The surface of the target covered by the binder combines a tryptophan in one loop, a glycine-rich loop leading to a lysine on a strand, and a methionine, a proline and an arginine in and beside a helix. It therefore offers an aromatic face, exposed backbone, greasy side chains and positive charge. The target is a bacterial DUF4174 domain-containing protein, and the binder is an antibody Fv with a heavy chain (HC) and a light chain (LC). All structures and binding outcomes described here were computed; none was measured. Residues are numbered sequentially along each chain as shown, not by an antibody scheme.

Target sequence: MVGLNSGQPQGTLDLATYNWKNRLLLVFAPREEDETYQNFMEKLQGQEDEITDRDLIIFSIFESGESRLRDSSIDQHSAASLRNRFSIQPGQFIVVLVGKGGGEKLRRKSEVELKEIFSLIDSMPMRQREMRERSVFQLH

Starting binder, HC and LC: VH: QVQLVESGGGLIQPGGSLRLSCAVSGFTFSSYAMTWVRQAPGKGLEWVSVIVPTGETYYADSVVGRFTISRDNSKNTLYLQMNSLRAEDTAVYYCASFKYSSGGSPYIDYWGQGTLVTVSS VL: DIQMTQSPSTLSASVGDRVTITCRASQSILIYLAWYQQKPGKAPKLLIYDASNLQSGVPSRFSGSGSGTEFTLTISSLQPDDFATYYCQQGYSDPLYTFGQGTKVDIK

Computed backbone of the complex, before any changes:
Amino acid sequence: MVGLNSGQPQGTLDLATYNWKNRLLLVFAPREEDETYQNFMEKLQGQEDEITDRDLIIFSIFESGESRLRDSSIDQHSAASLRNRFSIQPGQFIVVLVGKGGGEKLRRKSEVELKEIFSLIDSMPMRQREMRERSVFQLH
Amino acid sequence: QVQLVESGGGLIQPGGSLRLSCAVSGFTFSSYAMTWVRQAPGKGLEWVSVIVPTGETYYADSVVGRFTISRDNSKNTLYLQMNSLRAEDTAVYYCASFKYSSGGSPYIDYWGQGTLVTVSS
Amino acid sequence: DIQMTQSPSTLSASVGDRVTITCRASQSILIYLAWYQQKPGKAPKLLIYDASNLQSGVPSRFSGSGSGTEFTLTISSLQPDDFATYYCQQGYSDPLYTFGQGTKVDIK
Repeated sequence: MVGLNSGQPQGTLDLATYNWKNRLLLVFAPREEDETYQNFMEKLQGQEDEITDRDLIIFSIFESGESRLRDSSIDQHSAASLRNRFSIQPGQFIVVLVGKGGGEKLRRKSEVELKEIFSLIDSMPMRQREMRERSVFQLH
Repeated sequence: QVQLVESGGGLIQPGGSLRLSCAVSGFTFSSYAMTWVRQAPGKGLEWVSVIVPTGETYYADSVVGRFTISRDNSKNTLYLQMNSLRAEDTAVYYCASFKYSSGGSPYIDYWGQGTLVTVSS
Repeated sequence: DIQMTQSPSTLSASVGDRVTITCRASQSILIYLAWYQQKPGKAPKLLIYDASNLQSGVPSRFSGSGSGTEFTLTISSLQPDDFATYYCQQGYSDPLYTFGQGTKVDIK
């Protein structure tokens, strides 16, 4: 299955193309029907502006079923590669935040509050600079 | 072989300006975040400024508004424009690049030998 | 900014001694800590990255440990070449990676 539409070439998804451009929220679950996954994704509803303001891209990465990057499919080989890279065991629900520099900043085995994720992002020097610059731009 | 060679240091009066350069070879310059780190005589290491590959710049509070970091990828050269210099800016200035571990954690693998800036009347 | 505090600021030790230097972060930095050695008149040299990974070419008497907020650099048997100042640096708060204030190791 060909799933990339973020400028990635066919084949294995390379997260390095997002370095210094986006923060990544990697949501790992066994399948889309997982209750913890569904509860977490429900919390994201209505938060699109807050997510976009932080340059945050959401990945849904499943052990089985169709993994997604935004509205596009991620092929099964790329999904398996990502699960291996982040050491995700079968059956686990895990949320990982990756900073713009490419480093893992937060990892949680259960539901995490979006407020906690946003607060962590907002504490970073790069985000603090962004907020100052975007606030000035948005004032007209 | 990796080389980072700083130049442009010297003696300057308070309020003056200097421009430091760092010539880089031995790696793909445009792909790396670059930094200036300084060390006042007898003191520790202090980060000064960072420029990331996408062009964003970051500064220590002690230099913001006075120093400007920039890069010219066609010349493999990093710059630090230092304006409104103060006595406390006296230091050896090192050019460095960040390497990243497989987990994305940065560290500095290579340092230049440094260039001395002395700010005194 | 994340503050990095090293202890002790200076120490005196004899060749053969076990030396331990600590580095404390003002908030969790996971394992994103590097250690550097600097000799007088020279640029710093990387010893350890990711808290415990020894850089190629660094003697095995050097080791690092820790996670979260507290980290240690250990020299198991101090050698004359180890007389230097040691710095930690956090790599968590992209792109502002602050240093500890340094620990000077003098030969007694």

In the starting model, HC Val52, Pro53, Thr54 and Tyr100 surrounded target Trp20. LC Tyr92 and Asp94 engaged target Lys105, while LC Ser93 and Leu96 lay against target Pro125. This design was the first running best.

The first candidate carried HC Thr54Trp + LC Asp94Leu. Thr54, in CDR-H2, touched target Trp20; Asp94, in CDR-L3, formed a salt bridge with target Lys105 and a side-chain hydrogen bond to the backbone of target Gly101. The candidate was much less likely to bind, by the model, and the running best stood. No reliable placement emerged, so new contacts cannot be read. Leucine cannot supply the charge that aspartate offered Lys105, which may have contributed.

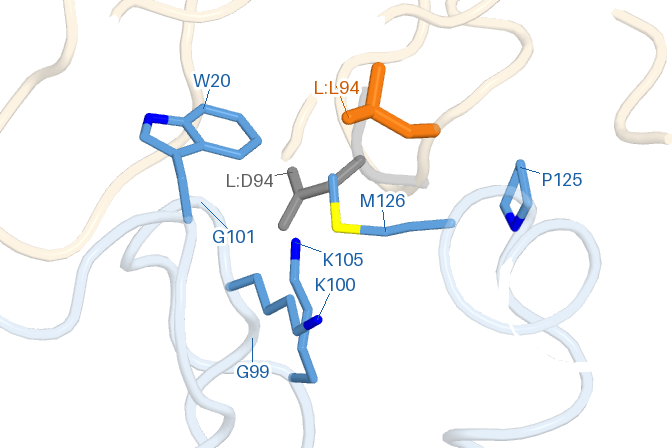
LC Asp94Leu, with the old side chain in gray, the new one in orange and target residues including Lys105 and Gly101 in blue. These views use one predicted model apiece and draw its polar contacts as dashes; a bond that most other predictions lack is treated as absent in the text.

The next candidate combined HC Tyr100Met + LC Leu96Arg. Tyr100, in CDR-H3, lay against target Trp20, and Leu96, in CDR-L3, against target Pro125. Predicted affinity was essentially unchanged, and the running best was kept. Met100 only grazed target Asn19, Gly101 and Gly102, whereas Arg96 still met Pro125. The lost aromatic contact would suggest a penalty, but none appeared; the contacts do not explain why.

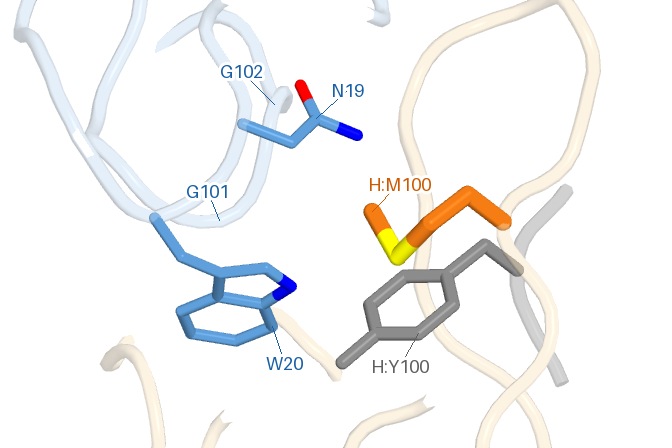
HC Tyr100Met beside target Asn19, Trp20, Gly101 and Gly102.

LC Tyr32Phe + LC Tyr92Pro followed. The Tyr32 side chain, in CDR-L1, hydrogen-bonded to the backbone of target Glu104. Tyr92, in CDR-L3, hydrogen-bonded to Lys105 through both its backbone and its side chain, and also covered target Met124. The pair was computed to be strongly unfavorable and was not carried forward. The model gave no dependable pose. Both substitutions remove a tyrosine hydroxyl, and proline also lacks a backbone NH, so lost polar contacts are a plausible cause.

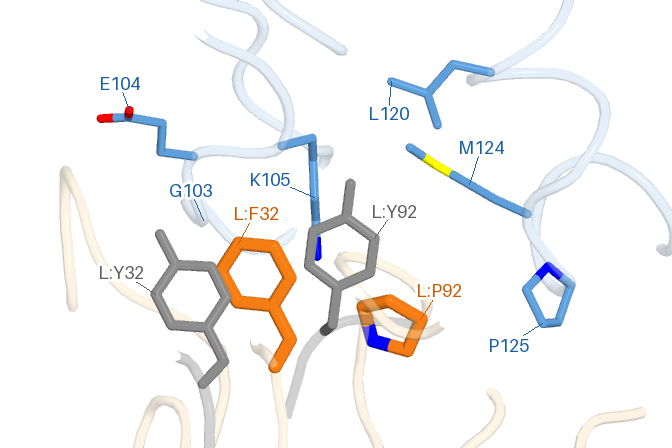
LC Tyr92Pro and LC Tyr32Phe near target Glu104, Lys105 and Met124.

HC Phe98Tyr + LC Ser93Asp came next. Phe98, in CDR-H3, had no steady contact with the target, while Ser93 touched target Pro125. This candidate was a better predicted binder and became the running best. Tyr98 still made no steady contact, and Asp93 still met Pro125. Elsewhere, the side-chain hydrogen bonds from LC Tyr92 to Lys105 and from LC Asp94 to Gly101 were no longer seen, nor was Tyr92's contact with Met124. The contacts therefore do not account for the gain, and neither substitution can be credited alone.

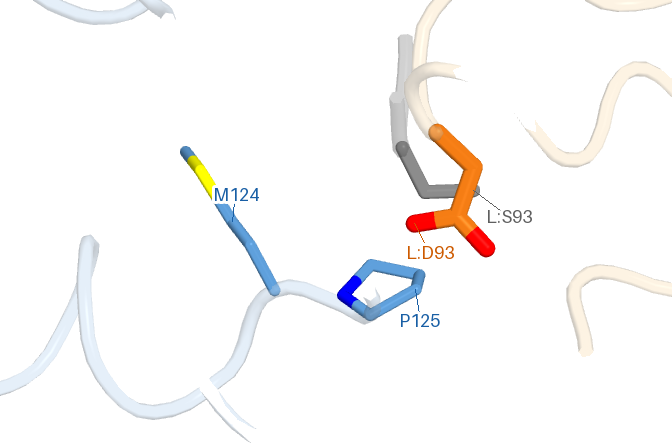
LC Ser93Asp beside target Met124 and Pro125.

Two neighbors in CDR-H3 then changed together: HC Ser102Ala + HC Gly103Ser. Ser102 had only brushed target Arg85, and Gly103 had made slight contact with target Gly102, Gly103 and Glu104. Predicted affinity increased, and the pair was carried forward. Ala102 made no steady contact, and Ser103 only grazed Gly103 and Glu104. Farther away, HC Glu56 gained a salt bridge with target Lys21, LC Asp1 gained one with target Arg129, and the HC Tyr59 backbone hydrogen-bonded to Arg129. Contacts from HC Thr54 to Trp20, HC Tyr58 to Arg129 and LC Leu96 to Pro125 were lost. The new charge pairs may explain the improvement, though how the substitutions led to them is unclear.

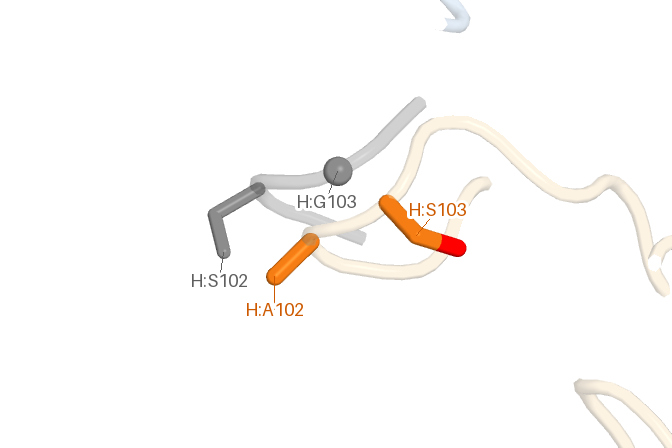
HC Gly103Ser and HC Ser102Ala, with no target residue close enough to be drawn.

The next candidate had LC Tyr32Trp + LC Asp94Glu. Tyr32 hydrogen-bonded to the backbone of Glu104; Asp94 touched Gly101, hydrogen-bonded to its backbone and paired with Lys105. The combination was predicted to destabilize the complex severely, so the running best remained. Yet Trp32 kept its hydrogen bond and lay against Glu104, while Glu94 kept the Lys105 salt bridge and reached the backbones of both Lys100 and Gly101. Losses came elsewhere: HC Glu56 to Lys21, LC Gln27 to target Ser123 and LC Leu96 to Met126. Both new side chains are larger, so crowding is a possible reason.

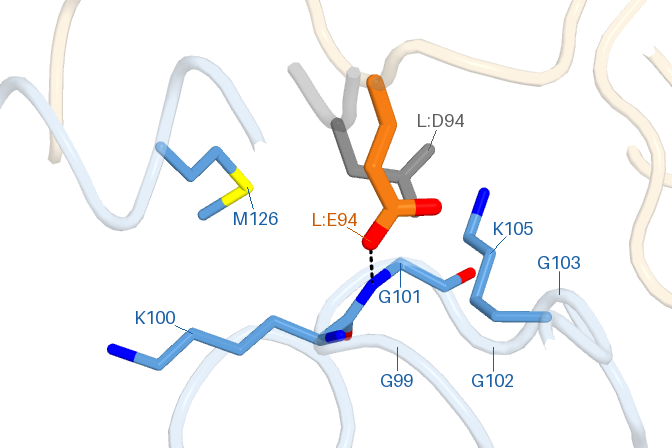
LC Asp94Glu near target Lys100, Gly101 and Lys105.

HC Tyr100Leu + LC Asp93Gly was then modelled. Tyr100 lay against Trp20; Asp93 touched Pro125 and Met126, and its side chain hydrogen-bonded to the Met126 backbone. The result was a far poorer predicted binder, and it was dropped. Leu100 merely grazed Asn19 and Gly101, and Gly93 scarcely reached Pro125. The HC Glu56, LC Gln27 and LC Leu96 contacts with Lys21, Ser123 and Met126 also vanished. Glycine has no side chain to replace the hydrogen bond, and leucine has no aromatic ring, so either change could have contributed.

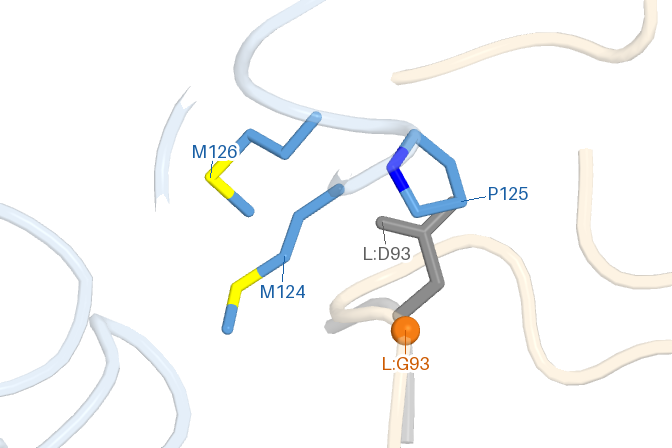
LC Asp93Gly beside target Met124, Pro125 and Met126.

Next came LC Gln27Asn + LC Leu96Phe. The Gln27 side chain, in CDR-L1, hydrogen-bonded to the backbone of Ser123, and Leu96 lay against Met126 and Arg129. The candidate was much less likely to bind, by the model, and the running best held. Asn27 lost steady contact, and Phe96 met Pro125 instead. Salt bridges from HC Glu56 to Lys21 and LC Asp1 to Arg129 disappeared, as did LC Ile2's contact with Pro125, although LC Tyr32 newly touched target Gly103. Asparagine's shorter side chain may no longer reach Ser123.

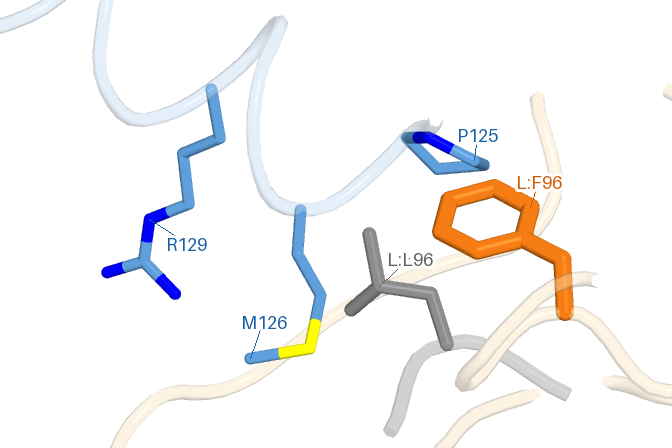
LC Leu96Phe near target Pro125, Met126 and Arg129.

HC Ala33Pro + HC Tyr100Phe followed. Ala33, in CDR-H1, had no steady target contact, whereas Tyr100 lay against Trp20. The pair was predicted to stabilize the complex and became the running best. Pro33 now touched Trp20, and Phe100 kept its place there. Added nonpolar contact around the tryptophan is a reasonable explanation, but the two contributions were not separated.

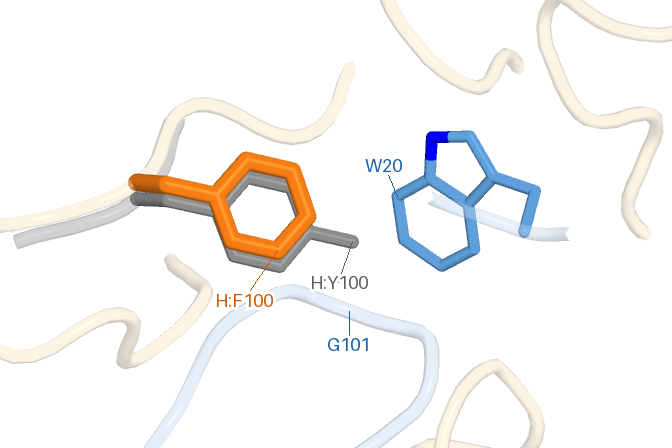
HC Tyr100Phe beside target Trp20 and Gly101.

The following candidate joined HC Tyr58Phe + LC Leu30Asp. Tyr58, in CDR-H2, touched Met126, and Leu30, in CDR-L1, lay against Lys105. Predicted affinity decreased, and the running best was retained. Phe58 held Met126 and added Arg129, but Asp30 only grazed Glu104. HC Glu56 and the HC Thr57 backbone gained contacts with Arg129, while the HC Tyr59 backbone and LC Asp1 lost theirs. An aspartate close to a glutamate of like charge may be unfavorable.

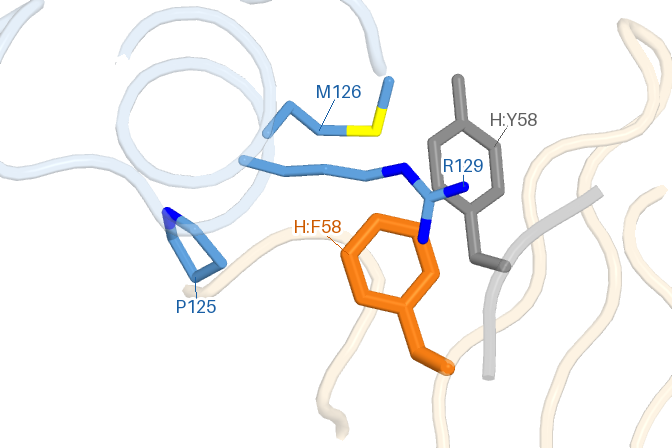
HC Tyr58Phe near target Pro125, Met126 and Arg129.

HC Phe100Met + LC Asp94Leu returned to two positions already varied. Phe100 lay against Trp20; Asp94 touched Lys100 and Gly101, hydrogen-bonded to the Gly101 backbone and paired with Lys105. The candidate was computed to be highly unfavorable and was set aside. Met100 scarcely met Gly101, while Leu94 turned to Trp20. Leucine's lack of charge, which removes the salt bridge, is a likely factor, though the loss of the aromatic ring may also matter.

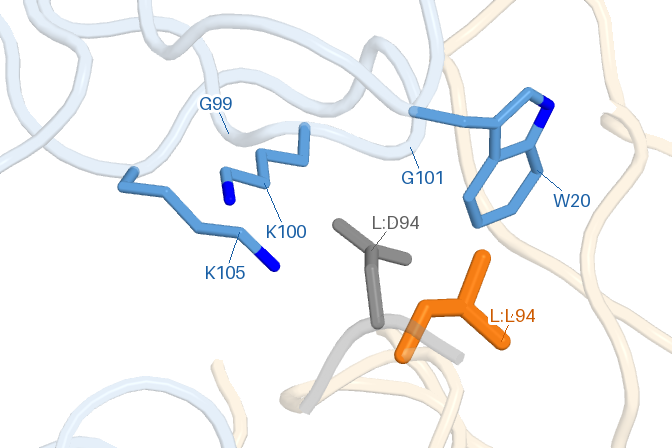
LC Asp94Leu near target Trp20, Lys100, Gly101 and Lys105.

HC Tyr59Phe + LC Asp93Val came next. The Tyr59 backbone, in CDR-H2, hydrogen-bonded to Arg129; Asp93 touched Pro125 and Met126 and hydrogen-bonded to the Met126 backbone. This was a poorer predicted binder, and the running best stayed. Phe59 had no steady contact, and Val93 met only Pro125. HC Glu56, Thr57 and Tyr58 gained contacts with Arg129, but LC Asp1, Ile2 and Gln27 lost theirs with Arg129, Pro125 and Ser123. Valine's nonpolar side chain cannot replace aspartate's hydrogen bond, a plausible part of the decline.

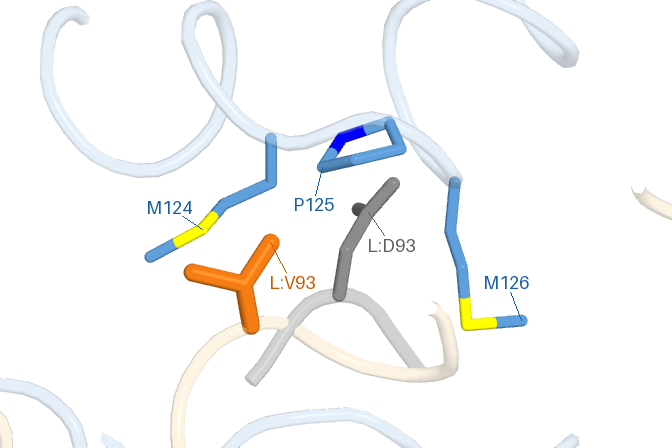
LC Asp93Val beside target Met124, Pro125 and Met126.

HC Thr54Val + LC Gln27Tyr was the next pair. Thr54 lay against Trp20 and Lys21, and the Gln27 side chain hydrogen-bonded to the Ser123 backbone. Predicted binding was about level with the running best, which was kept. Val54 preserved both contacts; Tyr27 hydrogen-bonded to Ser123 and also covered Met124 and Pro125. The retained contacts fit a neutral result, though the larger tyrosine surface brought no predicted benefit.

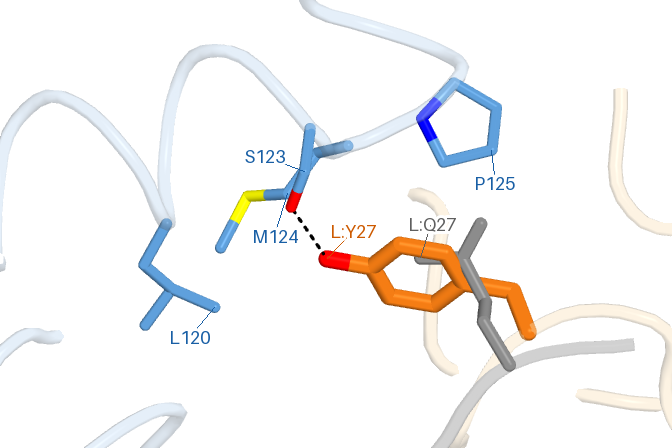
LC Gln27Tyr near target Ser123, Met124 and Pro125.

LC Leu30Ser + LC Tyr92Thr completed the series. Leu30 lay against Lys105; Tyr92 touched Lys105 and Met124 and hydrogen-bonded to Lys105 through its backbone. The candidate was much less likely to bind, by the model, and was not adopted. Ser30 had no steady contact, and Thr92 kept only the backbone hydrogen bond. The whole pose shifted, exchanging several contacts around Arg129 and Pro125. Both new side chains are smaller, so lost nonpolar cover is a plausible cause.

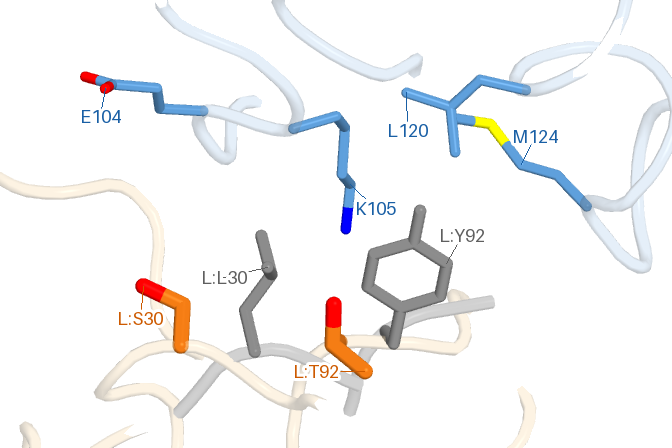
LC Tyr92Thr and LC Leu30Ser near target Glu104, Lys105 and Met124.

The overall best was thus the candidate with HC Ala33Pro + HC Tyr100Phe, built on the two earlier improvements. It was a far better predicted binder than the starting design.

Final binder, HC and LC: VH: QVQLVESGGGLIQPGGSLRLSCAVSGFTFSSYPMTWVRQAPGKGLEWVSVIVPTGETYYADSVVGRFTISRDNSKNTLYLQMNSLRAEDTAVYYCASYKFSASGSPYIDYWGQGTLVTVSS VL: DIQMTQSPSTLSASVGDRVTITCRASQSILIYLAWYQQKPGKAPKLLIYDASNLQSGVPSRFSGSGSGTEFTLTISSLQPDDFATYYCQQGYDDPLYTFGQGTKVDIK

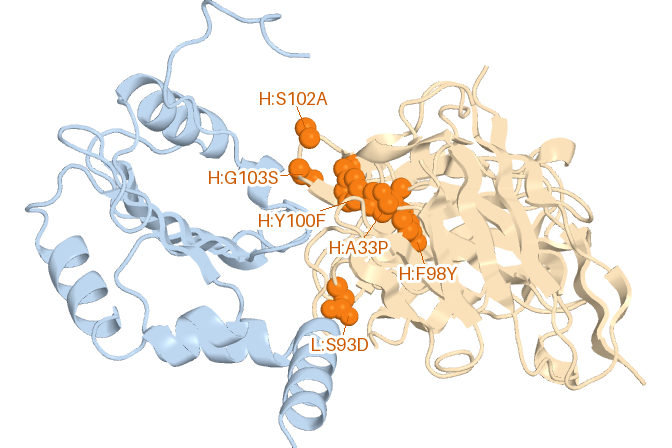
The whole final complex, with the target in pale blue, the binder in pale orange and side chains changed from the start as orange spheres.

The predictions favor a binder that encloses Trp20 with compact, mostly nonpolar HC side chains: Pro33, Val52, Pro53 and Thr54, with Phe100 beside them. Valine also served at HC 54. An aromatic residue at HC 100 looks preferable, but methionine there was once neutral, and every test was paired.

On the LC, Asp94 suits Lys105 and the glycine-rich loop. Leucine there accompanied two large losses, and the longer glutamate accompanied another despite keeping its contacts. Asp93 suits the Met126 backbone; glycine and valine both coincided with declines. Tyr32 and Tyr92 are best kept, since every replacement came with a large loss, as is a nonpolar residue at LC 30, next to Lys105. At LC 27, a side chain that reaches Ser123 seems useful: glutamine and tyrosine did, asparagine did not. LC 96 is less clear, because arginine was tolerated in one pairing and phenylalanine was not in another.

The main things to avoid are losing the negative charge facing Lys105, placing one near Glu104, and trimming the LC side chains that cover Lys105 and Met124. Since the substitutions came in pairs, these remain predicted preferences, not proven effects of single residues.